The target was a rhodanese-like domain-containing protein from Alteribacter.

Target sequence: MLEILLVLTAATIAGRFLYRRYMPLFRVSCVSMDTLMTKKDARILDIRDYQTVHTAPVEGAVNIPMPYMYRQYMEAGTEPVYLVASDMVDVHLAARFLKKRGIQVKGFSIKNSTYVCRQQTQEV

Starting minibinder: DKSFKRIIKFIILQYMLDEILDMEYMLEKAIENYNPDNPYGSPEYIREMAEELIKKIRDFFELAAQ

Backbone model:
């Protein structure tokens, strides 16, 4: 009986760990970088690391790398944001984090040469 | 009553678990990006995050033990 409870507890924690990383958020849509640059109703929050942003900056964006988000997220202000990220795990976790703190995430763009905004319909 | 208090406690524990998982991910990324030859990393930041993560874990188990 104790063994079954331990297994169920571990499975629950593992399930929550995976869910948070890989399940898309409702109403947080992928937009192209070109479309993102036309949006004036929100701030651009670039969560890529400092070196990546230094070599490939996004004009007008506030850069708060993912590792510093816990302490620095208020520097983006309280306005709605669009995220610029390197991968989807960062997007999912940052969006959940910001929503929990009352900051609306309207969408995201992946600044990666191979990524296309059709992740829910992406080719194998 | 007792059932209501258990539900609230479960909700609080789930919130605390999410905070632990967020901080764990951000600390992991900070350690991966640490480079002693690179001024963009901060060992003081990593230490402070680790100390806070330990506190959140302790607080979680203290509530769970009640």
């Amino acid at each position: 009986m104790l063994e079954i409870l331990l297994v169920l507890t571990a499975a629950t924690i593992a399930g929550r760990f995976l869910y948070r990383r890989y399940m898309p958020l409702f109403r947080v849509s992928c937009v192209s970088m070109d479309t993102l640059m036309t949006k004036k109703d929100a701030r651009i929050l670039d969560i890529r690391d400092y070196q990546t942003v230094h070599t490939a900056p996004v004009e007008g964006a506030v850069n708060i790398p993912m590792p510093y988000m816990y302490r620095q997220y208020m520097e983006a202000g309280t306005e709605p944001v669009y995220l610029v990220a390197s991968d989807m795990v960062d997007v999912h976790l940052a969006a959940r984090f910001l929503k929990k703190r009352g900051i609306q995430v309207k969408g995201f763009s992946i600044k990666n040469s191979t990524y296309v905004c059709r992740q829910q319909t992406q080719e194998v | 009553d007792k059932s209501f208090k258990r539900i609230i406690k479960f909700i609080i524990l789930q919130y605390m678990l999410d905070e632990i998982l967020d901080m764990e991910y951000m600390l992991e990324k900070a350690i991966e990006n640490y480079n002693p030859d690179n001024p963009y990393g901060s060992p003081e930041y990593i230490r402070e995050m680790a100390e806070e993560l330990i506190k959140k874990i302790r607080d979680f188990f203290e509530l769970a033990a009640q």

Nothing was measured at the bench; every structure and outcome here came from a prediction model.

## Design 1

Our model estimated that Glu19Trp with Glu52Gln greatly diminished binding, leaving no reliable pose. On the binder's first helix, Glu19 had hydrogen-bonded to target Tyr70 and formed salt bridges with target Lys100 and Arg101. On its second, Glu52 had paired with target Arg71. Both mutations removed a negative charge facing basic residues, which was the likely cost.

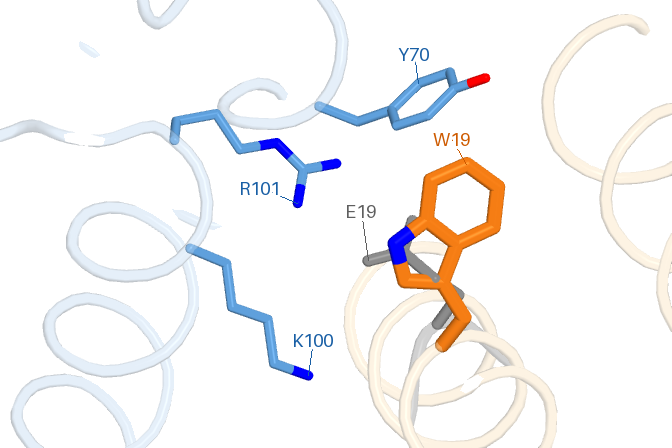
Glu19Trp beside target Tyr70, Lys100 and Arg101, with the old side chain gray, the new one orange and target residues blue. Dashes in these pictures mark polar contacts in a single prediction; the text follows the consensus of the predictions, so the two can differ.

## Design 2

Placed in the parent, Gln14Tyr and Met23Asn were predicted to be highly unfavorable to binding. Binder Gln14 had only grazed target Arg16, whereas Met23 had lain against target Tyr70. The complex could no longer be modelled with confidence, perhaps because a short, polar asparagine covers an aromatic ring poorly.

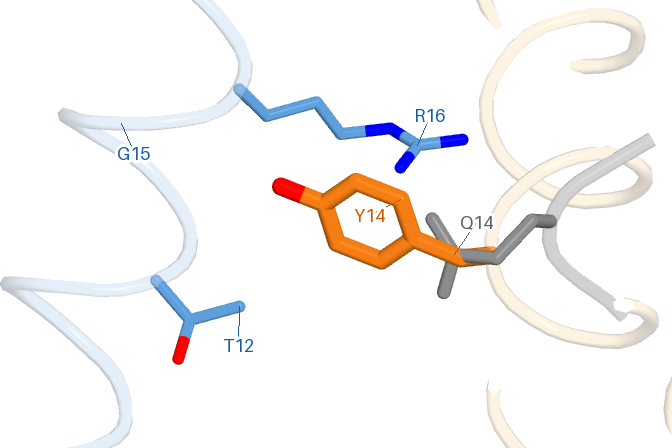
Gln14Tyr near target Thr12, Gly15 and Arg16.

## Design 3

Carrying Gly41Val and Met49Phe, the binder formed a stronger predicted interaction than the parent. In the binder's loop, Val41 packed against target Tyr68, which glycine had hardly reached, while Phe49 replaced methionine against target Tyr70. The added nonpolar surface plausibly outweighed the loss of binder Lys56's contacts with that tyrosine. This design became the parent.

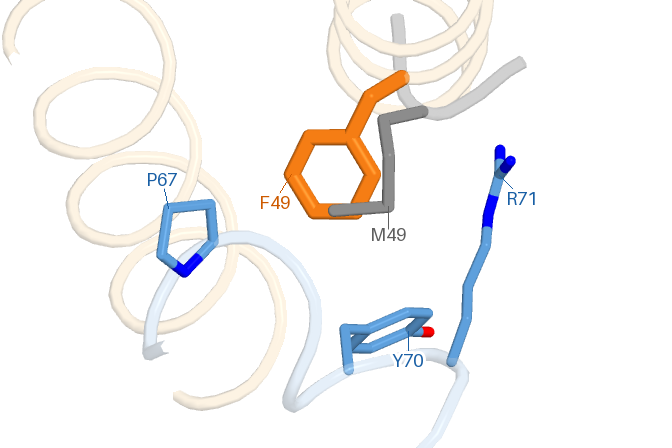
Met49Phe beside target Pro67, Tyr70 and Arg71.

## Design 4

The model estimated that Met23Ile with Tyr25Phe weakened binding. Binder Ile23 still met target Tyr70, and Phe25 kept its place among target Arg21, Met66, Val89, Asp90 and Leu93. Without the hydroxyl, however, the hydrogen bonds to target Asp90 were gone, the likeliest reason for the decline.

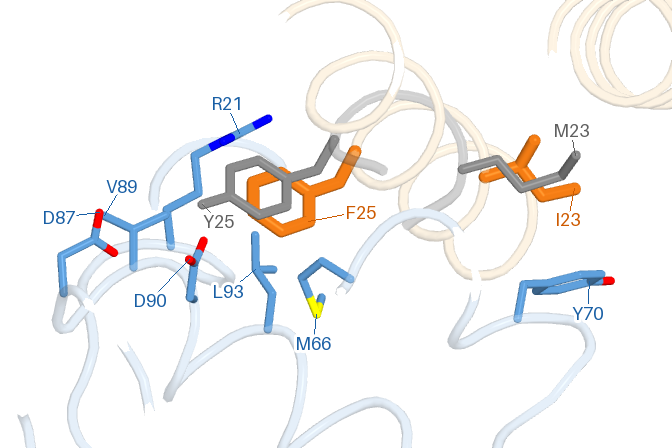
Tyr25Phe and Met23Ile with target Arg21, Met66, Tyr70, Val89, Asp90 and Leu93.

## Design 5

Tyr15Asp, Tyr40His and Glu48Tyr together appeared unfavorable to predicted binding. Binder Asp15 gained a salt bridge to target Lys100, but Asp22 lost its own to that lysine, and Tyr48 gave up the glutamate's pairing with target Arg71. In the binder's loop, His40 held target Tyr50 and Tyr68 but let go of Gln51. The losses apparently outweighed the gain.

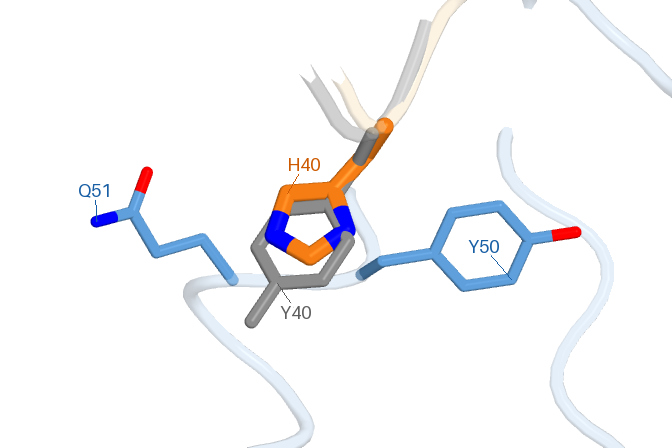
Tyr40His beside target Tyr50 and Gln51.

## Design 6

With Glu19Arg, Tyr25Phe and Ala30Phe, the binder's modelled interaction was far weaker than the parent's, and its placement became uncertain. Binder Arg19 put a positive charge where glutamate had engaged target Lys100 and Arg101. Phe25 again lacked the hydroxyl for target Asp90, and Phe30 added bulk where alanine had sat against target Pro67. Any of these could have contributed.

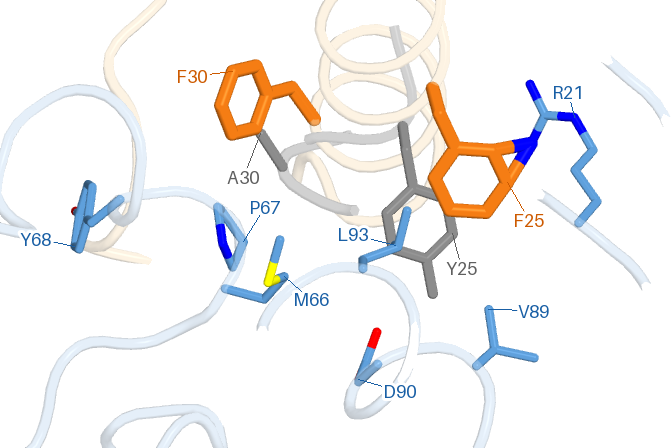
Tyr25Phe and Ala30Phe with target Arg21, Met66, Pro67, Tyr68, Asp90 and Leu93.

## Design 7

Our model estimated that Glu19Gln, Lys29Asp and Phe49Met sharply reduced binding, with no dependable pose. Binder Lys29 had lain along target Met66 and Pro67 and paired with Asp90, which an aspartate would be expected to repel. Gln19 could not form the glutamate's salt bridges either. Met49 had been tolerated in the starting binder, so the charge changes were the stronger suspects.

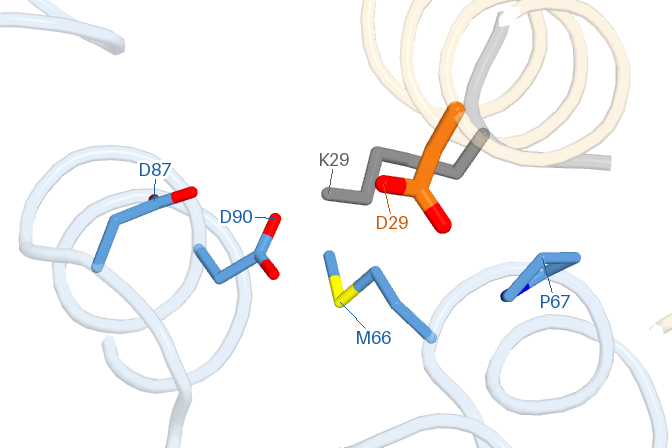
Lys29Asp near target Met66, Pro67, Asp87 and Asp90.

## Design 8

In the parent, Asp22Ser, Met26Phe and Phe60Trp were predicted to favor binding. Binder Phe26 took methionine's place among target Met66, Met69, Tyr70 and Phe97, where a rigid ring may have fitted the hydrophobic patch more snugly. Ser22 hydrogen-bonded to target Arg20, giving up the aspartate's salt bridges to Arg20 and Lys100, while Trp60 made no lasting target contact. The gain could not be assigned to one mutation, and all were carried forward.

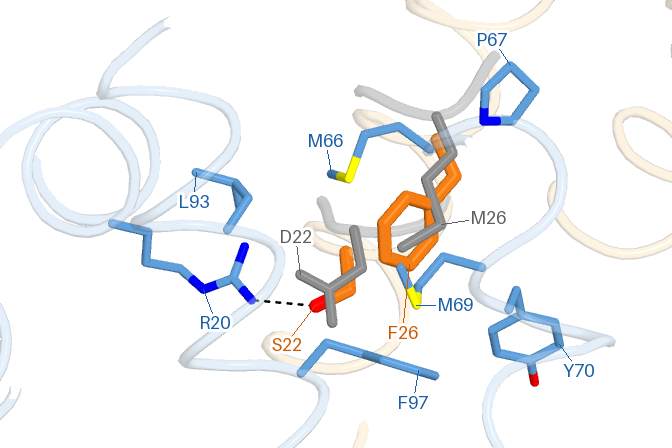
Met26Phe and Asp22Ser with target Arg20, Met66, Met69, Tyr70 and Phe97.

## Design 9

Bearing Phe26Tyr and Lys29Arg, the binder was predicted to interact much more weakly than the parent, and could not be docked convincingly. The new hydroxyl at binder position 26 may have been unwelcome among the target's methionines and rings. Arg29 kept the charge that had paired with target Asp90, but its broader tip may have fitted poorly.

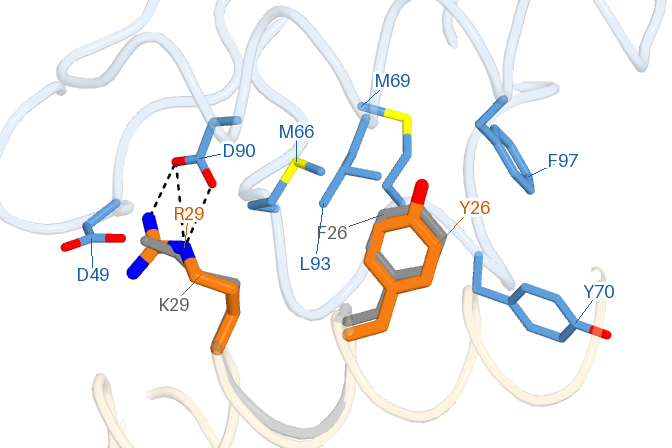
Phe26Tyr and Lys29Arg with target Met66, Met69, Tyr70, Asp90 and Phe97.

## Design 10

The model estimated that Tyr15Asp with Asn33Gln boosted binding. Binder Asp15 kept a backbone hydrogen bond to target Lys100 and traded packing for a salt bridge. Gln33, one methylene longer than asparagine, settled against target Asp49 and Pro67, previously only brushed. Tyr15Asp had also appeared in design 5, so that setback may have come from its companions or from competition with binder Asp22, now replaced. This design became the parent.

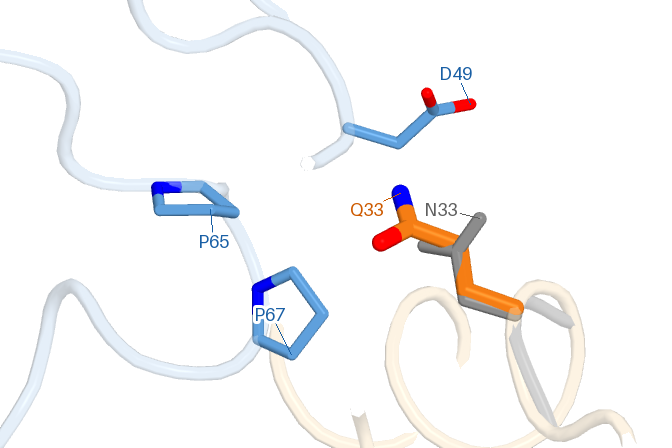
Asn33Gln beside target Asp49, Pro65 and Pro67.

## Design 11

Introduced into the parent, Tyr25Val and Ser42Asp looked very unfavorable to predicted binding. Of the tyrosine's broad set of target contacts, binder Val25 retained only Leu93, and the hydrogen bonds to Asp90 vanished. Valine was presumably too short for the site, and a new backbone hydrogen bond from binder Asp42 to target Tyr68 did not compensate.

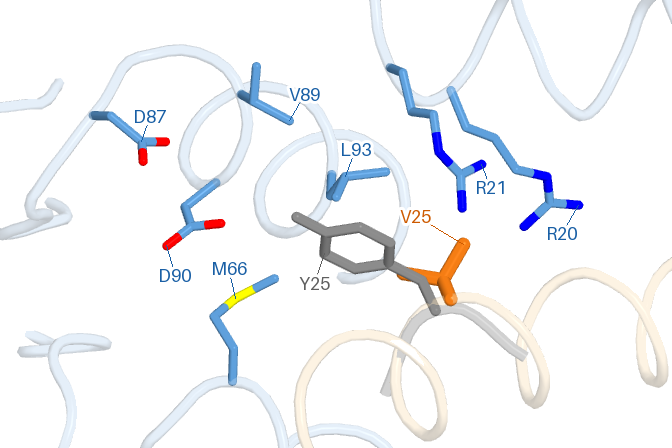
Tyr25Val among target Arg21, Met66, Val89, Asp90 and Leu93.

## Design 12

Carrying Ala30Leu and Glu48Asp, the binder formed a weaker computed interaction than the parent. Binder Leu30 reached beyond target Pro67 to Tyr68, while position 48 remained marginal to target Arg71. Meanwhile, binder Tyr40 lost its backbone hydrogen bond to target Tyr68, and Gln33 slipped off target Asp49, suggesting that leucine displaced its neighbors.

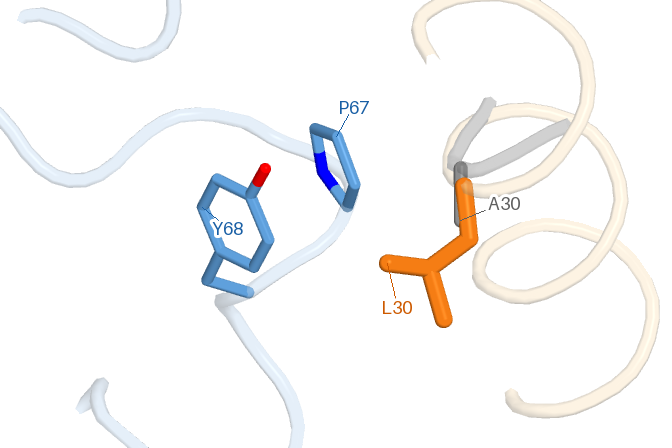
Ala30Leu beside target Pro67 and Tyr68.

## Design 13

Our model estimated that Leu21Phe, Phe26Met and Gln33Asn greatly diminished binding. Binder Phe21 and Met26 kept their predecessors' target partners, while Asn33 drew back from target Asp49 and Pro67. These modest contact changes did not explain so large a drop, although the two reversions undid parts of earlier improvements.

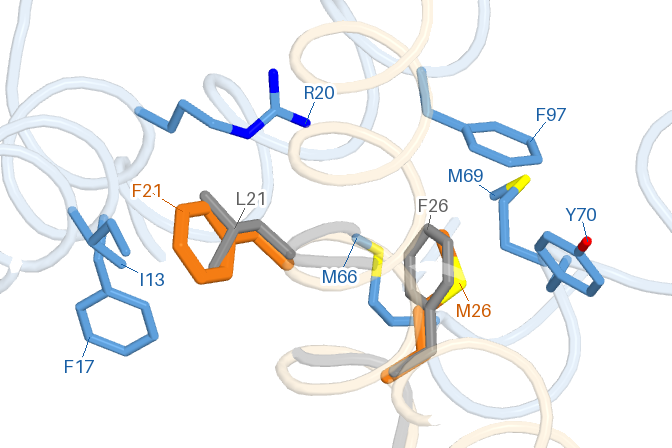
Phe26Met and Leu21Phe with target Phe17, Arg20, Met66, Met69, Tyr70 and Phe97.

## Design 14

Leu21Gln and Glu28Asn, placed in the parent, were predicted to be unfavorable to binding. Binder Gln21 stayed against target Arg16 and Arg20 but lost Phe17, probably a better partner for nonpolar leucine. Asn28, shorter and neutral, lost the glutamate's salt bridge to target Arg21.

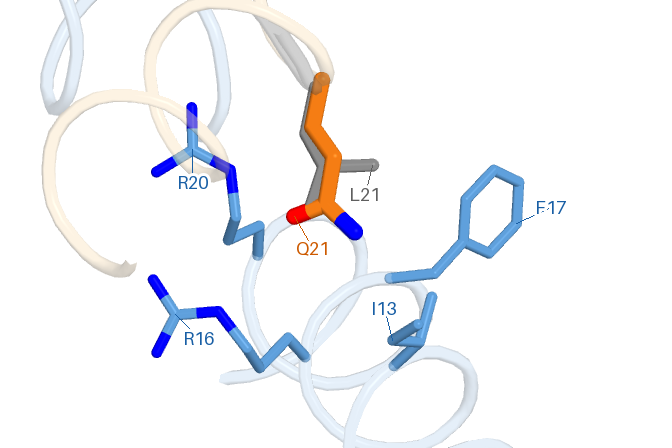
Leu21Gln near target Ile13, Arg16, Phe17 and Arg20.

## Design 15

With Phe4Tyr and Arg6Leu, the binder's predicted interaction roughly matched the parent's. Both positions lay early in the binder's first helix, without steady target contact before or after. The parent was kept.

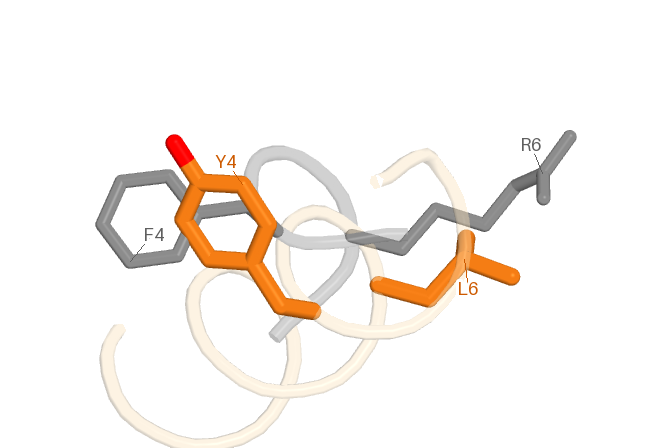
Phe4Tyr and Arg6Leu, with no target residue close enough to draw.

## Design 16

The model estimated that Asp1Gly with Asn38Asp left binding essentially unchanged. The binder's first residue had no stable target partner, and loop position 38 only skimmed target Gln51 in either form. Neither mutation was retained.

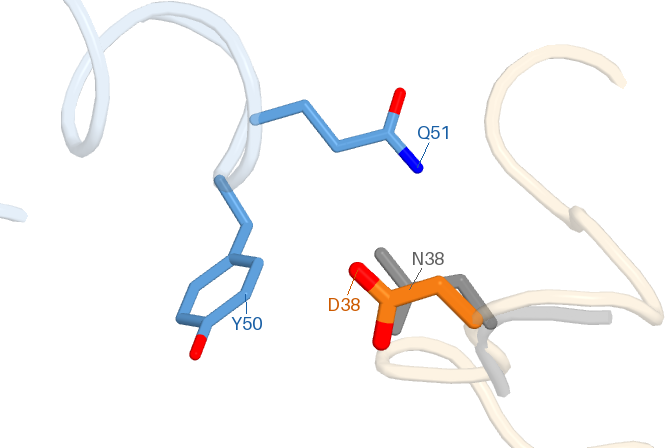
Asn38Asp near target Tyr50 and Gln51.

## Design 17

In the parent, Tyr25Val, Gln33Trp and Tyr45Val were predicted to be severely unfavorable, yielding no trustworthy complex. Binder Tyr45 had packed against target Pro67, Tyr68 and Arg71 and hydrogen-bonded to the proline's backbone. Shrinking both tyrosines probably removed an anchor from each helix, and Trp33 may have crowded target Asp49 and Pro67.

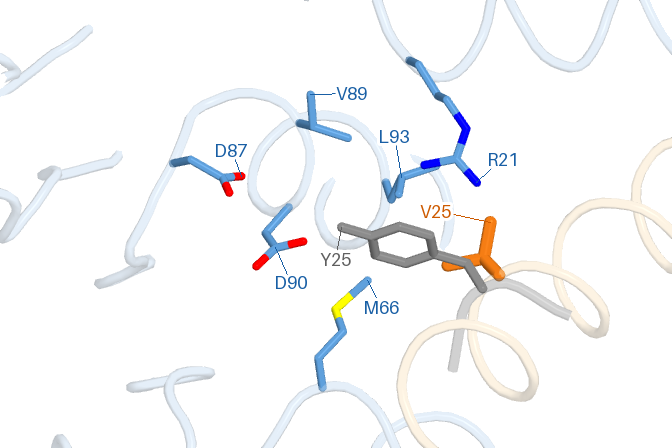
Tyr25Val with target Arg21, Met66, Val89, Asp90 and Leu93.

## Design 18

Carrying Asp15Ile and Lys29Met, the binder had a far weaker predicted interaction than the parent, and its position was left unresolved. The mutations removed the charges that had paired with target Lys100 and Asp90, respectively. Binder position 15 had earlier tolerated an uncharged tyrosine, which cast more suspicion on the loss of Lys29.

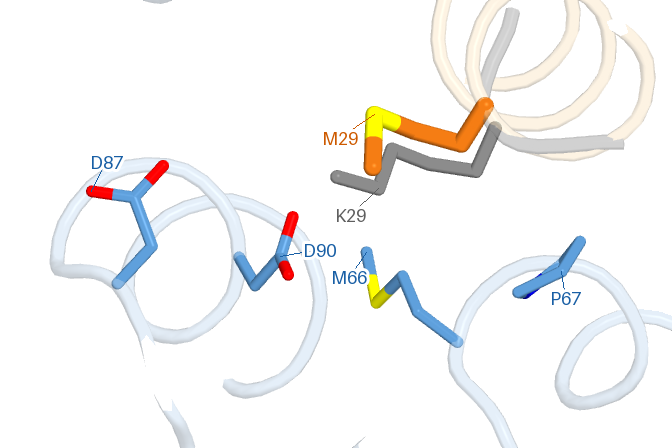
Lys29Met near target Met66, Pro67, Asp87 and Asp90.

## The final design

Design 10 was the best overall, with a confidently modelled interface and much better predicted binding than the start. It carried Tyr15Asp, Asp22Ser, Met26Phe, Asn33Gln, Gly41Val, Met49Phe and Phe60Trp.

Final sequence: DKSFKRIIKFIILQDMLDEILSMEYFLEKAIEQYNPDNPYVSPEYIREFAEELIKKIRDWFELAAQ

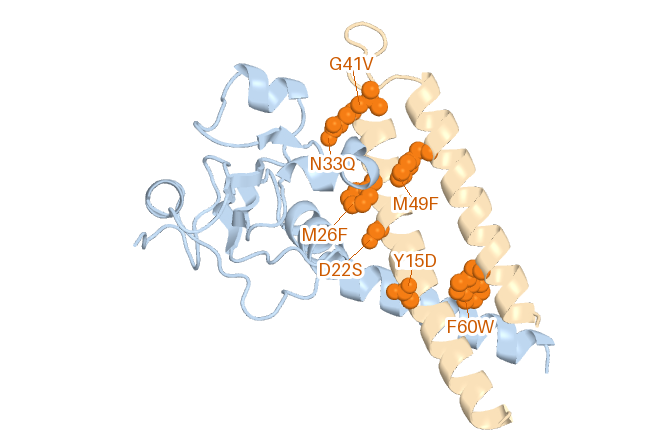
The final complex, with the target pale blue, the binder pale orange and side chains differing from the start as orange spheres.

## What the target wanted

Mutations always came in groups, so preferences at single positions remained inferences. The predictions favored an aromatic center on the binder: Tyr25 with its hydroxyl on target Asp90, Phe26 in the patch of target Met66, Met69, Tyr70 and Phe97, Tyr45 over target Pro67, and Phe49 on target Tyr70. Around it, they favored Leu21 against target Phe17, Met23 against target Tyr70, and a small Ala30, a Gln33 and the loop's Tyr40 and Val41 around target Pro67 and Tyr68.

They also favored complementary charges. Binder Asp15 and Glu19 served the target's Lys100 and Arg101 region, Glu28 met target Arg21, Glu52 met target Arg71, and Lys29 met target Asp90. Every design that replaced binder Glu19 or Lys29 fared far worse, even with glutamine at 19 or arginine at 29. The predictions argued against neutralizing or reversing those charges, shrinking Tyr25 or removing its hydroxyl, making positions 21, 23 or 26 more polar, and enlarging Ala30.